Designing a minibinder for turbot cystatin-B

The target is cystatin-B, a cysteine protease inhibitor, from the turbot Scophthalmus maximus. The starting design is a helical minibinder of 82 residues, and the modelling cannot say with confidence where on the target it sits. All structures and effects described here come from computation, not experiment.

Target sequence: MQCFTSSAILAAMSDTKDGDEETQQICNQVKTMVEYNTKKTYEEFRAVQYKVQFVAGKNLFIKVHVGGDDYLHLNVFQVHLSDEKRLLHVLTDMGKEDPFTFF

Starting design: NEKEKVKETINGLIAFTNILIKKAKELGMDEEFIESLKETRDTLIKLRDDEEVSVEEKKRIIRVIGDSLLVIGEVILKKANQ

The two are predicted to dock like this:
Amino acid sequence: MQCFTSSAILAAMSDTKDGDEETQQICNQVKTMVEYNTKKTYEEFRAVQYKVQFVAGKNLFIKVHVGGDDYLHLNVFQVHLSDEKRLLHVLTDMGKEDPFTFF
Amino acid sequence: NEKEKVKETINGLIAFTNILIKKAKELGMDEEFIESLKETRDTLIKLRDDEEVSVEEKKRIIRVIGDSLLVIGEVILKKANQ
Repeated sequence: MQCFTSSAILAAMSDTKDGDEETQQICNQVKTMVEYNTKKTYEEFRAVQYKVQFVAGKNLFIKVHVGGDDYLHLNVFQVHLSDEKRLLHVLTDMGKEDPFTFF
Repeated sequence: NEKEKVKETINGLIAFTNILIKKAKELGMDEEFIESLKETRDTLIKLRDDEEVSVEEKKRIIRVIGDSLLVIGEVILKKANQ
């Protein structure tokens, strides 16, 4: 009999966590890529929350405050055992109360 | 129907992951990396066969996993071209 995994485990998505220094450093590493994609420069670029999904690496979903009631949602992927961070998607013009669901 | 299309998509991702595992082994890539690919394949198999996860939720999960597998494929291809 095969063991069934719940939908939460199959999604392999963590609960939302408060931003931390490690997450901020990741944001800083991809900031130039984000600015290239959005065609804006950001003075404030603060990781306020994140979720992580493991799939042969770390899929990070990061809520970034960029000033006022203005947020970005980033999807950053780090291949297992690699220092390289890939910016997969950016959602712009997000508000504080907008759902934090890249899914 | 949408349920069958999702199963076909997941089967395609499983097949793609098997190709990536084979190539990673041929290139002598890290064992932990190869094991994580196998775990991803196992997750896809469980997702495909899970009757409790809605078709719409499956679509969202496989899009995220699929995008990640494409990046992984690029990494493997780059390694192969060195």

Each step makes one or more substitutions in the working design, meaning the best binder so far, and compares the variant with it.

Step 1. The binder takes T17→V in helix 1 and I72→V in helix 3. With the complex unsettled, neither original residue has a known partner. Is the variant predicted to be a poorer binder than the starting design? Prediction: No, a better one, and it becomes the working design. V72 rests against target F77, while V17 makes no consistent contact. Valine may fit the aromatic ring better, or the more hydrophobic position 17 may steady the fold; the pair cannot be separated.

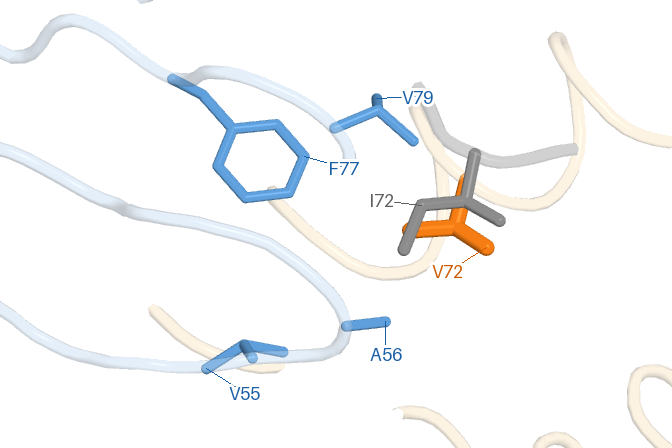
I72→V near target V55, A56, F77 and V79, with the old side chain gray, the new one orange and target residues blue. Here and below, any dashes link polar atoms that lie close in one sampled model; the text counts only contacts that most of the models share.

Step 2. S68→N and V71→L both alter helix 3. Binder S68 touches target V55 and F77 and hydrogen-bonds to target N59, while binder V71 also meets F77. In the model, does the pair tighten or loosen the complex? Prediction: It loosens it greatly and is dropped. The binder no longer has a reliable placement. Both replacements are larger, so crowding around target F77 is plausible, though either could be responsible.

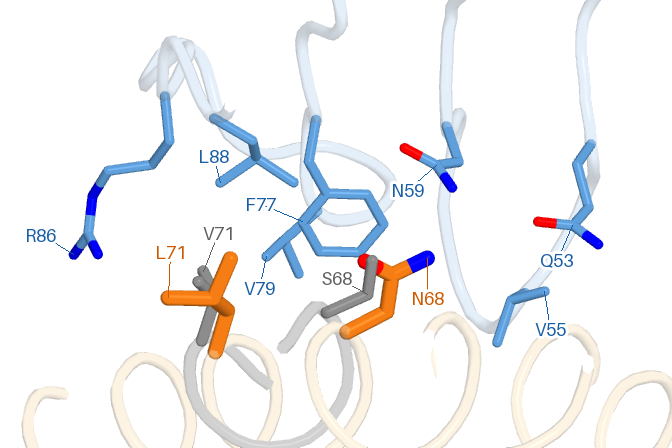
S68→N and V71→L, with target V55, N59, F77 and R86 among the residues shown.

Step 3. I65→T changes a helix 3 residue that lies against target V55. Is it a predicted upgrade for binding? Prediction: Yes, an upgrade, and it is carried forward. T65 still touches V55 and adds a hydrogen bond to target Q53. Threonine probably suits this border between greasy and polar surface because it offers both a methyl group and a hydroxyl.

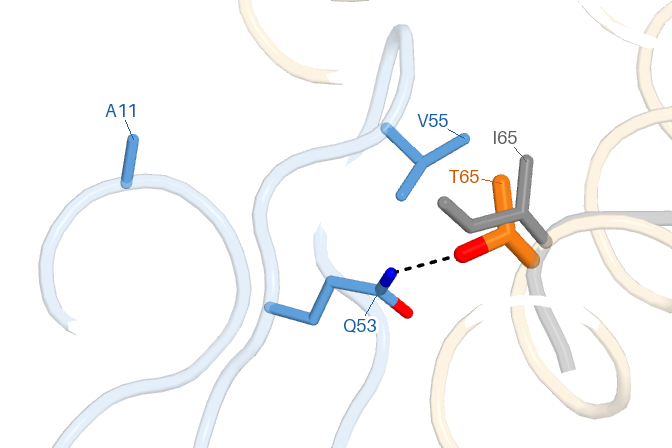
I65→T beside target A11, Q53 and V55.

Step 4. E32→Y is in helix 2 and I61→Q in helix 3. Binder E32 grazes target H80 and L81, and binder I61 leans on target A12. Is this variant expected to bind more poorly than the working design? Prediction: Yes, far more poorly, so it is discarded. Y32 only brushes target H80, and Q61 only brushes target A11. Binder S36 and V64 pick up target A56 and F103, respectively. Losing hydrophobic contact at 61 may outweigh those gains, but the tyrosine could also contribute.

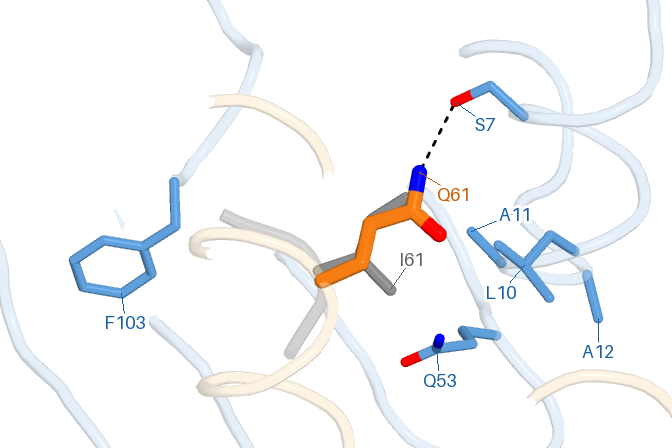
I61→Q near target L10, A11, A12 and F103.

Step 5. R60→I and V64→Y lie a turn apart on helix 3, where R60 contacts target F103 and V64 contacts target F61. Does the modelled complex tighten or loosen? Prediction: It loosens, and neither substitution is kept. I60 meets target F102 instead, and Y64 touches both F61 and F102. The contacts do not explain the decline, though tyrosine's bulk or the loss of arginine might.

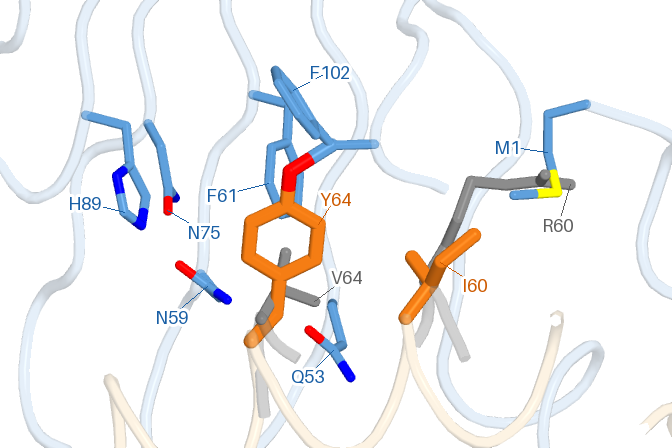
R60→I and V64→Y near target N59, F61, H89 and F102.

Step 6. F33→Y in helix 2 comes with I61→V. Binder F33 sits against target H80, and binder I61 against target A12. Does the model rate this an upgrade? Prediction: No, a downgrade, which is set aside. Y33 touches target V79 and H80, V61 shifts to target I9, and the backbone of binder V64 gains a hydrogen bond to target N59. A shorter side chain at 61 may fill its space less well, but the added hydroxyl at 33 cannot be excluded.

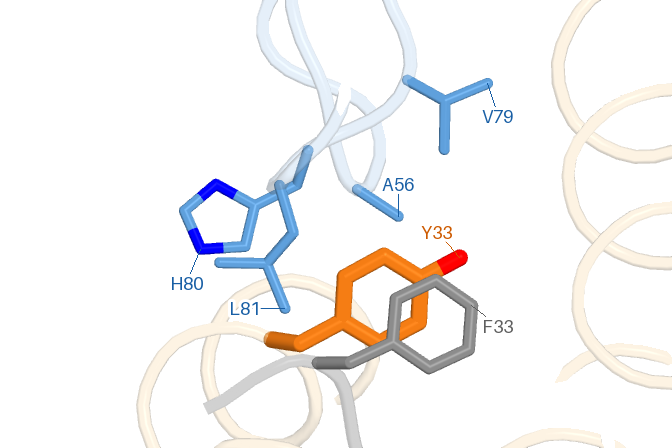
F33→Y beside target A56, V79, H80 and L81.

Step 7. S36→A removes a hydroxyl from a helix 2 residue that lightly touches target A56 and H80. Is the variant a poorer binder in the model? Prediction: No, about equivalent, so S36 stays. A36 rests on target H80, and binder F33 gains contact with target V79. The hydroxyl appears dispensable here.

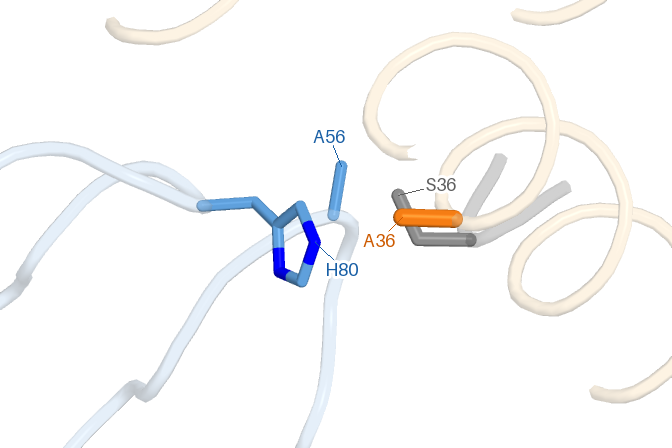
S36→A next to target A56 and H80.

Step 8. D67→N and S68→A are neighbours on helix 3. D67 has no regular partner, and S68 at this stage lies against target F77. Is the complex computed to tighten or loosen? Prediction: It tightens greatly, and both substitutions enter the working design. A68 fits against target V55 and F77, while N67 skims target H89. Binder S36 now rests on target H80, and binder T65 loses target V55. A small, nonpolar, helix-favoring alanine plausibly suits this hydrophobic spot, although removing the charge at 67 may share the credit.

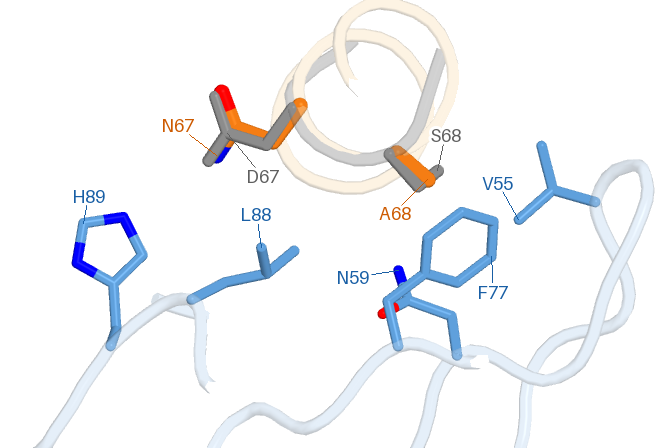
D67→N and S68→A near target V55, N59, F77, L88 and H89.

Step 9. V71→F puts an aromatic ring where valine touches target F77 and R86. Is that an upgrade in predicted binding? Prediction: No, a large downgrade, and V71 remains. F71 keeps those partners and reaches target V79, while binder D50 gains target L10. Despite the added contact, the ring probably takes too much room for the helix to sit well, consistent with the leucine-containing variant in step 2.

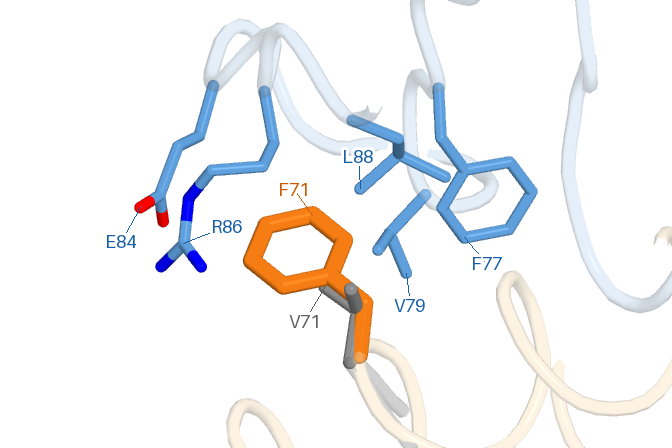
V71→F among target F77, V79, E84, R86 and L88.

Step 10. L47→K changes a helix 2 residue that has no persistent target contact at this point. Is the variant predicted to bind more poorly? Prediction: Yes, much more poorly, and it is dropped. K47 reaches target I9, while binder S36 loses target H80. A charge is a poor match for isoleucine, and the leucine may also help hold the binder's own helices together.

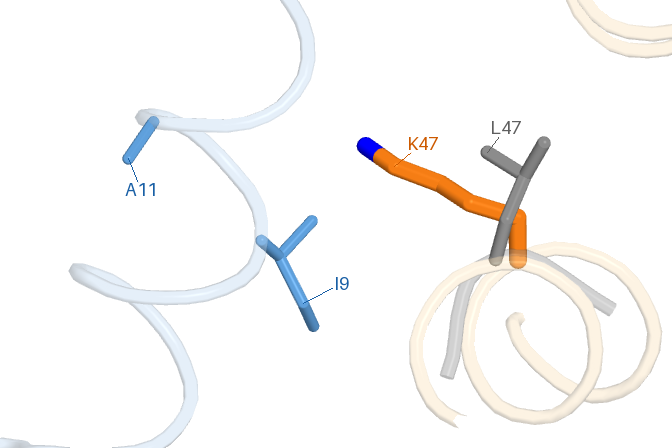
L47→K near target I9 and A11.

Step 11. S36→E and T43→V are both in helix 2, where S36 contacts target H80 and T43 contacts target A11. Do they tighten or loosen the modelled complex? Prediction: They loosen it and are not kept. E36 touches target A56 and H80, hydrogen-bonding to the latter, and V43 touches target L10 and A11. Other contacts form too, but binder T40 loses both target V55 and its hydrogen bond to the backbone of target A56. The pair may shift helix 2 at the expense of that anchor.

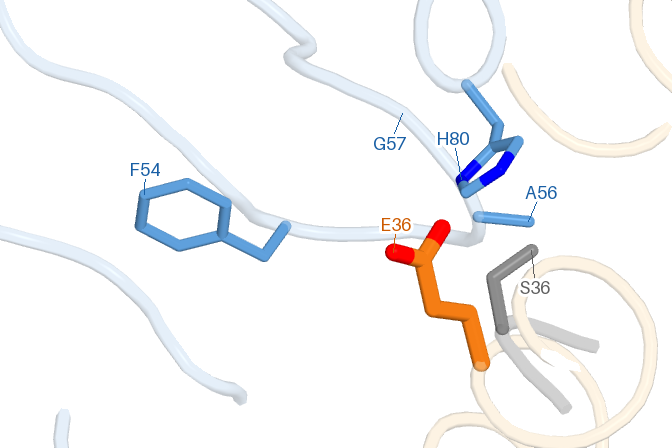
S36→E beside target F54, A56, G57 and H80.

Step 12. R63→K accompanies V71→L on helix 3. R63 grazes target F103, and V71 lies against target F77 and R86. Is the pair an expected upgrade? Prediction: No, a large downgrade, so the working design stands. K63 meets target F103 more fully and L71 adds target L88, but binder V64 loses target F102. Given step 9, extra bulk at 71 is the likelier cause, though it is not isolated here.

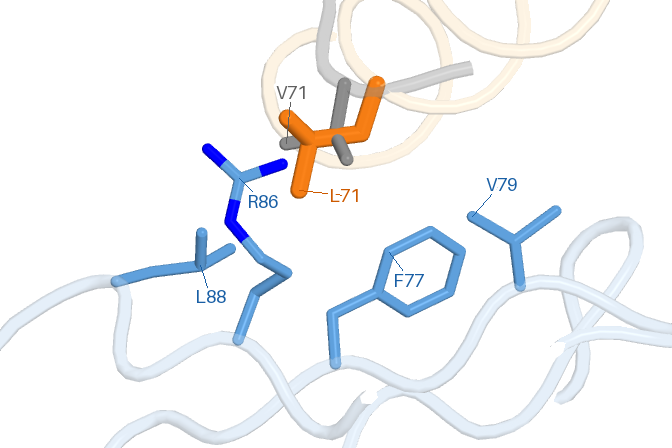
V71→L among target F77, V79, R86 and L88.

Step 13. D50→Y, in a binder loop, is paired with A68→I. D50 touches and hydrogen-bonds to target S7, and A68 sits against target V55 and F77. Does the model make this a poorer binder? Prediction: Yes, far poorer, and it is discarded. Y50 trades target S7 for L10, giving up the hydrogen bond. I68 retains its partners and adds target N59. As in step 2, position 68 may lack room for a larger residue, but the change at 50 could matter as well.

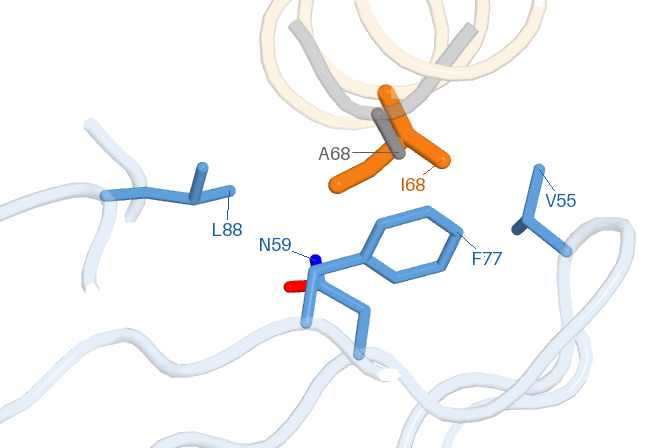
A68→I near target V55, N59, F77 and L88.

Step 14. V64→A trims a residue that contacts target F61 and F102 and whose backbone hydrogen-bonds to target N59. Does the computed complex tighten or loosen? Prediction: Neither; it is essentially unchanged, and V64 stays. A64 loses F102 but preserves the F61 contact and the backbone bond, suggesting that valine's extra reach adds little.

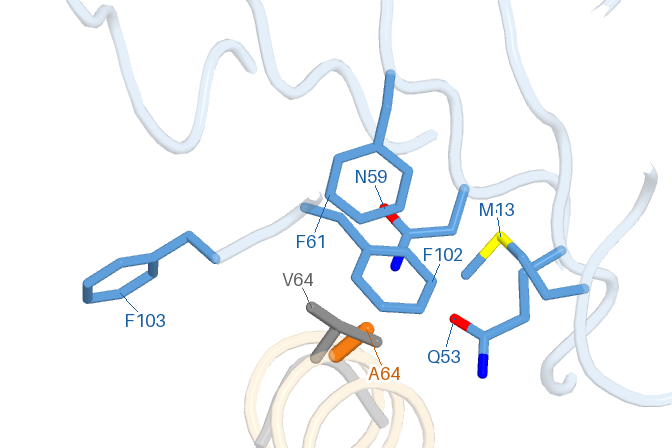
V64→A near target N59, F61, F102 and F103.

Step 15. E32→R in helix 2 comes with V75→Y in helix 3. E32 brushes target H80 and L81, and V75 touches target V79. Is this a predicted upgrade? Prediction: Yes, an upgrade, and both are carried forward. R32 lies against target L81, while Y75 keeps V79 and extends to target S82. Longer side chains seem able to cover more of the target loop at this edge of the interface, though their separate contributions are unknown.

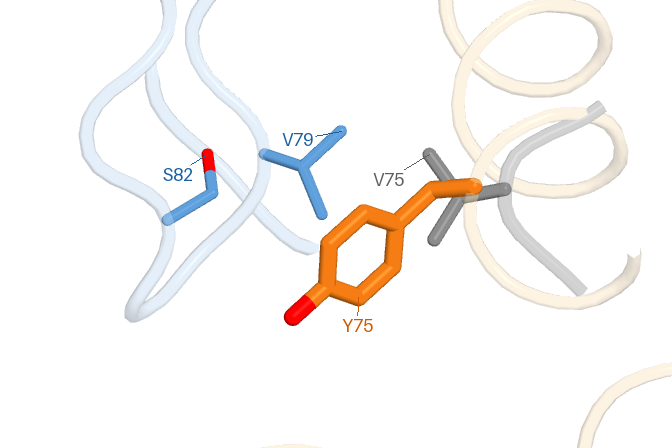
V75→Y beside target V79 and S82.

Step 16. D30→Q and E74→Q each remove a negative charge. D30, in a binder loop, touches target L81, and E74, in helix 3, forms a salt bridge with target R86. Is the variant expected to be a poorer binder? Prediction: No, about equivalent, and the working design is retained. Q30 still meets L81, and Q74 hydrogen-bonds to R86. A neutral polar partner apparently can stand in for the salt bridge.

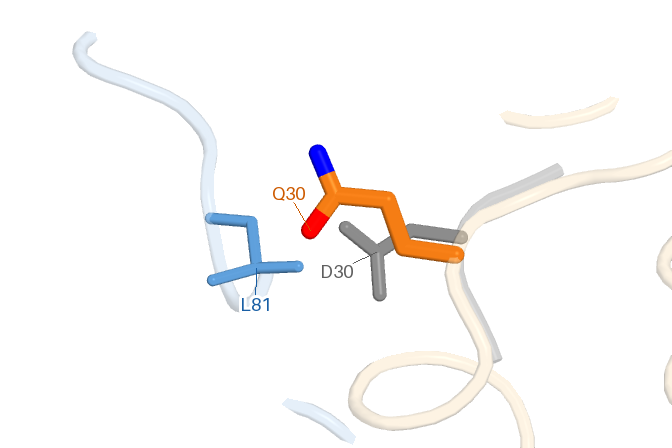
D30→Q next to target L81.

Step 17. L37→V in helix 2 is combined with V72→P in helix 3. Both original residues contact target A56, and V72 also meets target F77. In the model, does the complex tighten or loosen? Prediction: It loosens greatly, and the pair is dropped. V37 hardly reaches A56, while P72 keeps its partners. Some contacts appear elsewhere, but binder I61 loses target M13 and binder V64 loses its backbone bond to target N59. Proline probably distorts helix 3, and the shorter residue at 37 may add to the cost.

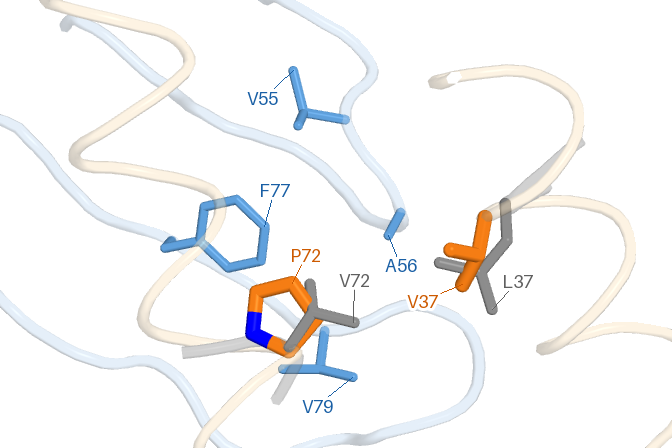
L37→V and V72→P near target V55, A56, F77 and V79.

Step 18. S36→H places a ring where serine rests on target H80. Is it an upgrade in computed binding? Prediction: No, a large downgrade, and S36 remains. H36 touches target A56 and H80 and hydrogen-bonds to H80. However, binder F33 moves from target V79 to H80, and binder Y75 loses target S82. Together with steps 7 and 11, this suggests that a bigger residue at 36 disturbs its neighbours by more than a hydrogen bond repays.

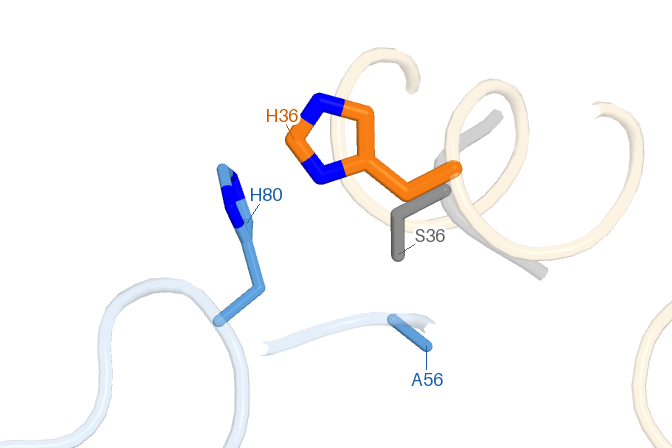
S36→H next to target A56 and H80.

The best design overall is the one from step 15, carrying T17→V, E32→R, I65→T, D67→N, S68→A, I72→V and V75→Y. It is predicted to bind far better than the starting design, with a confidently modelled interface.

Final design: NEKEKVKETINGLIAFVNILIKKAKELGMDERFIESLKETRDTLIKLRDDEEVSVEEKKRIIRVTGNALLVVGEYILKKANQ

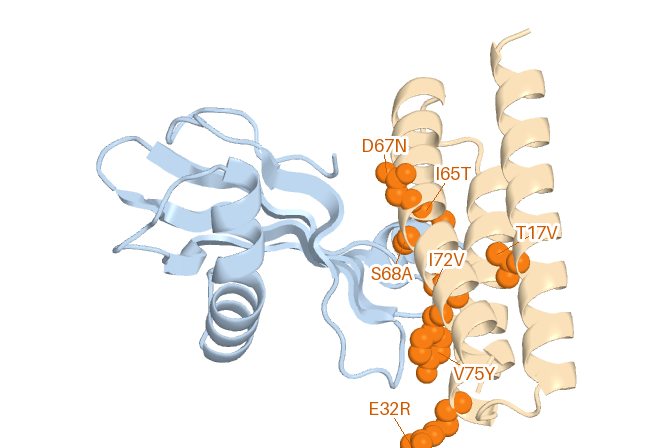
The whole final complex, with the target pale blue, the binder pale orange and side chains that differ from the start as orange spheres.

For this target, the predictions favor compact nonpolar side chains facing target V55, A56 and F77. Binder A68, V71 and V72 form this center, supported by L37 and L69. Binder L47 and I61, which end up against target I9 and M13, appear best left hydrophobic. Valine or alanine serves at 64 against target F61, and serine or alanine at 36 against target H80.

Around that center, the predictions favor well-placed polar groups: binder T65 for target Q53, binder T40 for the backbone of target A56, and glutamate or glutamine at 74 for target R86. Larger residues fit at the rim, where binder R32, F33 and Y75 cover target V79, L81 and S82.

The predictions disfavor bulk at binder positions 36 and 71 and lysine at 47. Less certainly, because these came in pairs, they also disfavor enlarging 68, replacing I61 and putting proline in helix 3. Additional contacts alone do not ensure better predicted binding.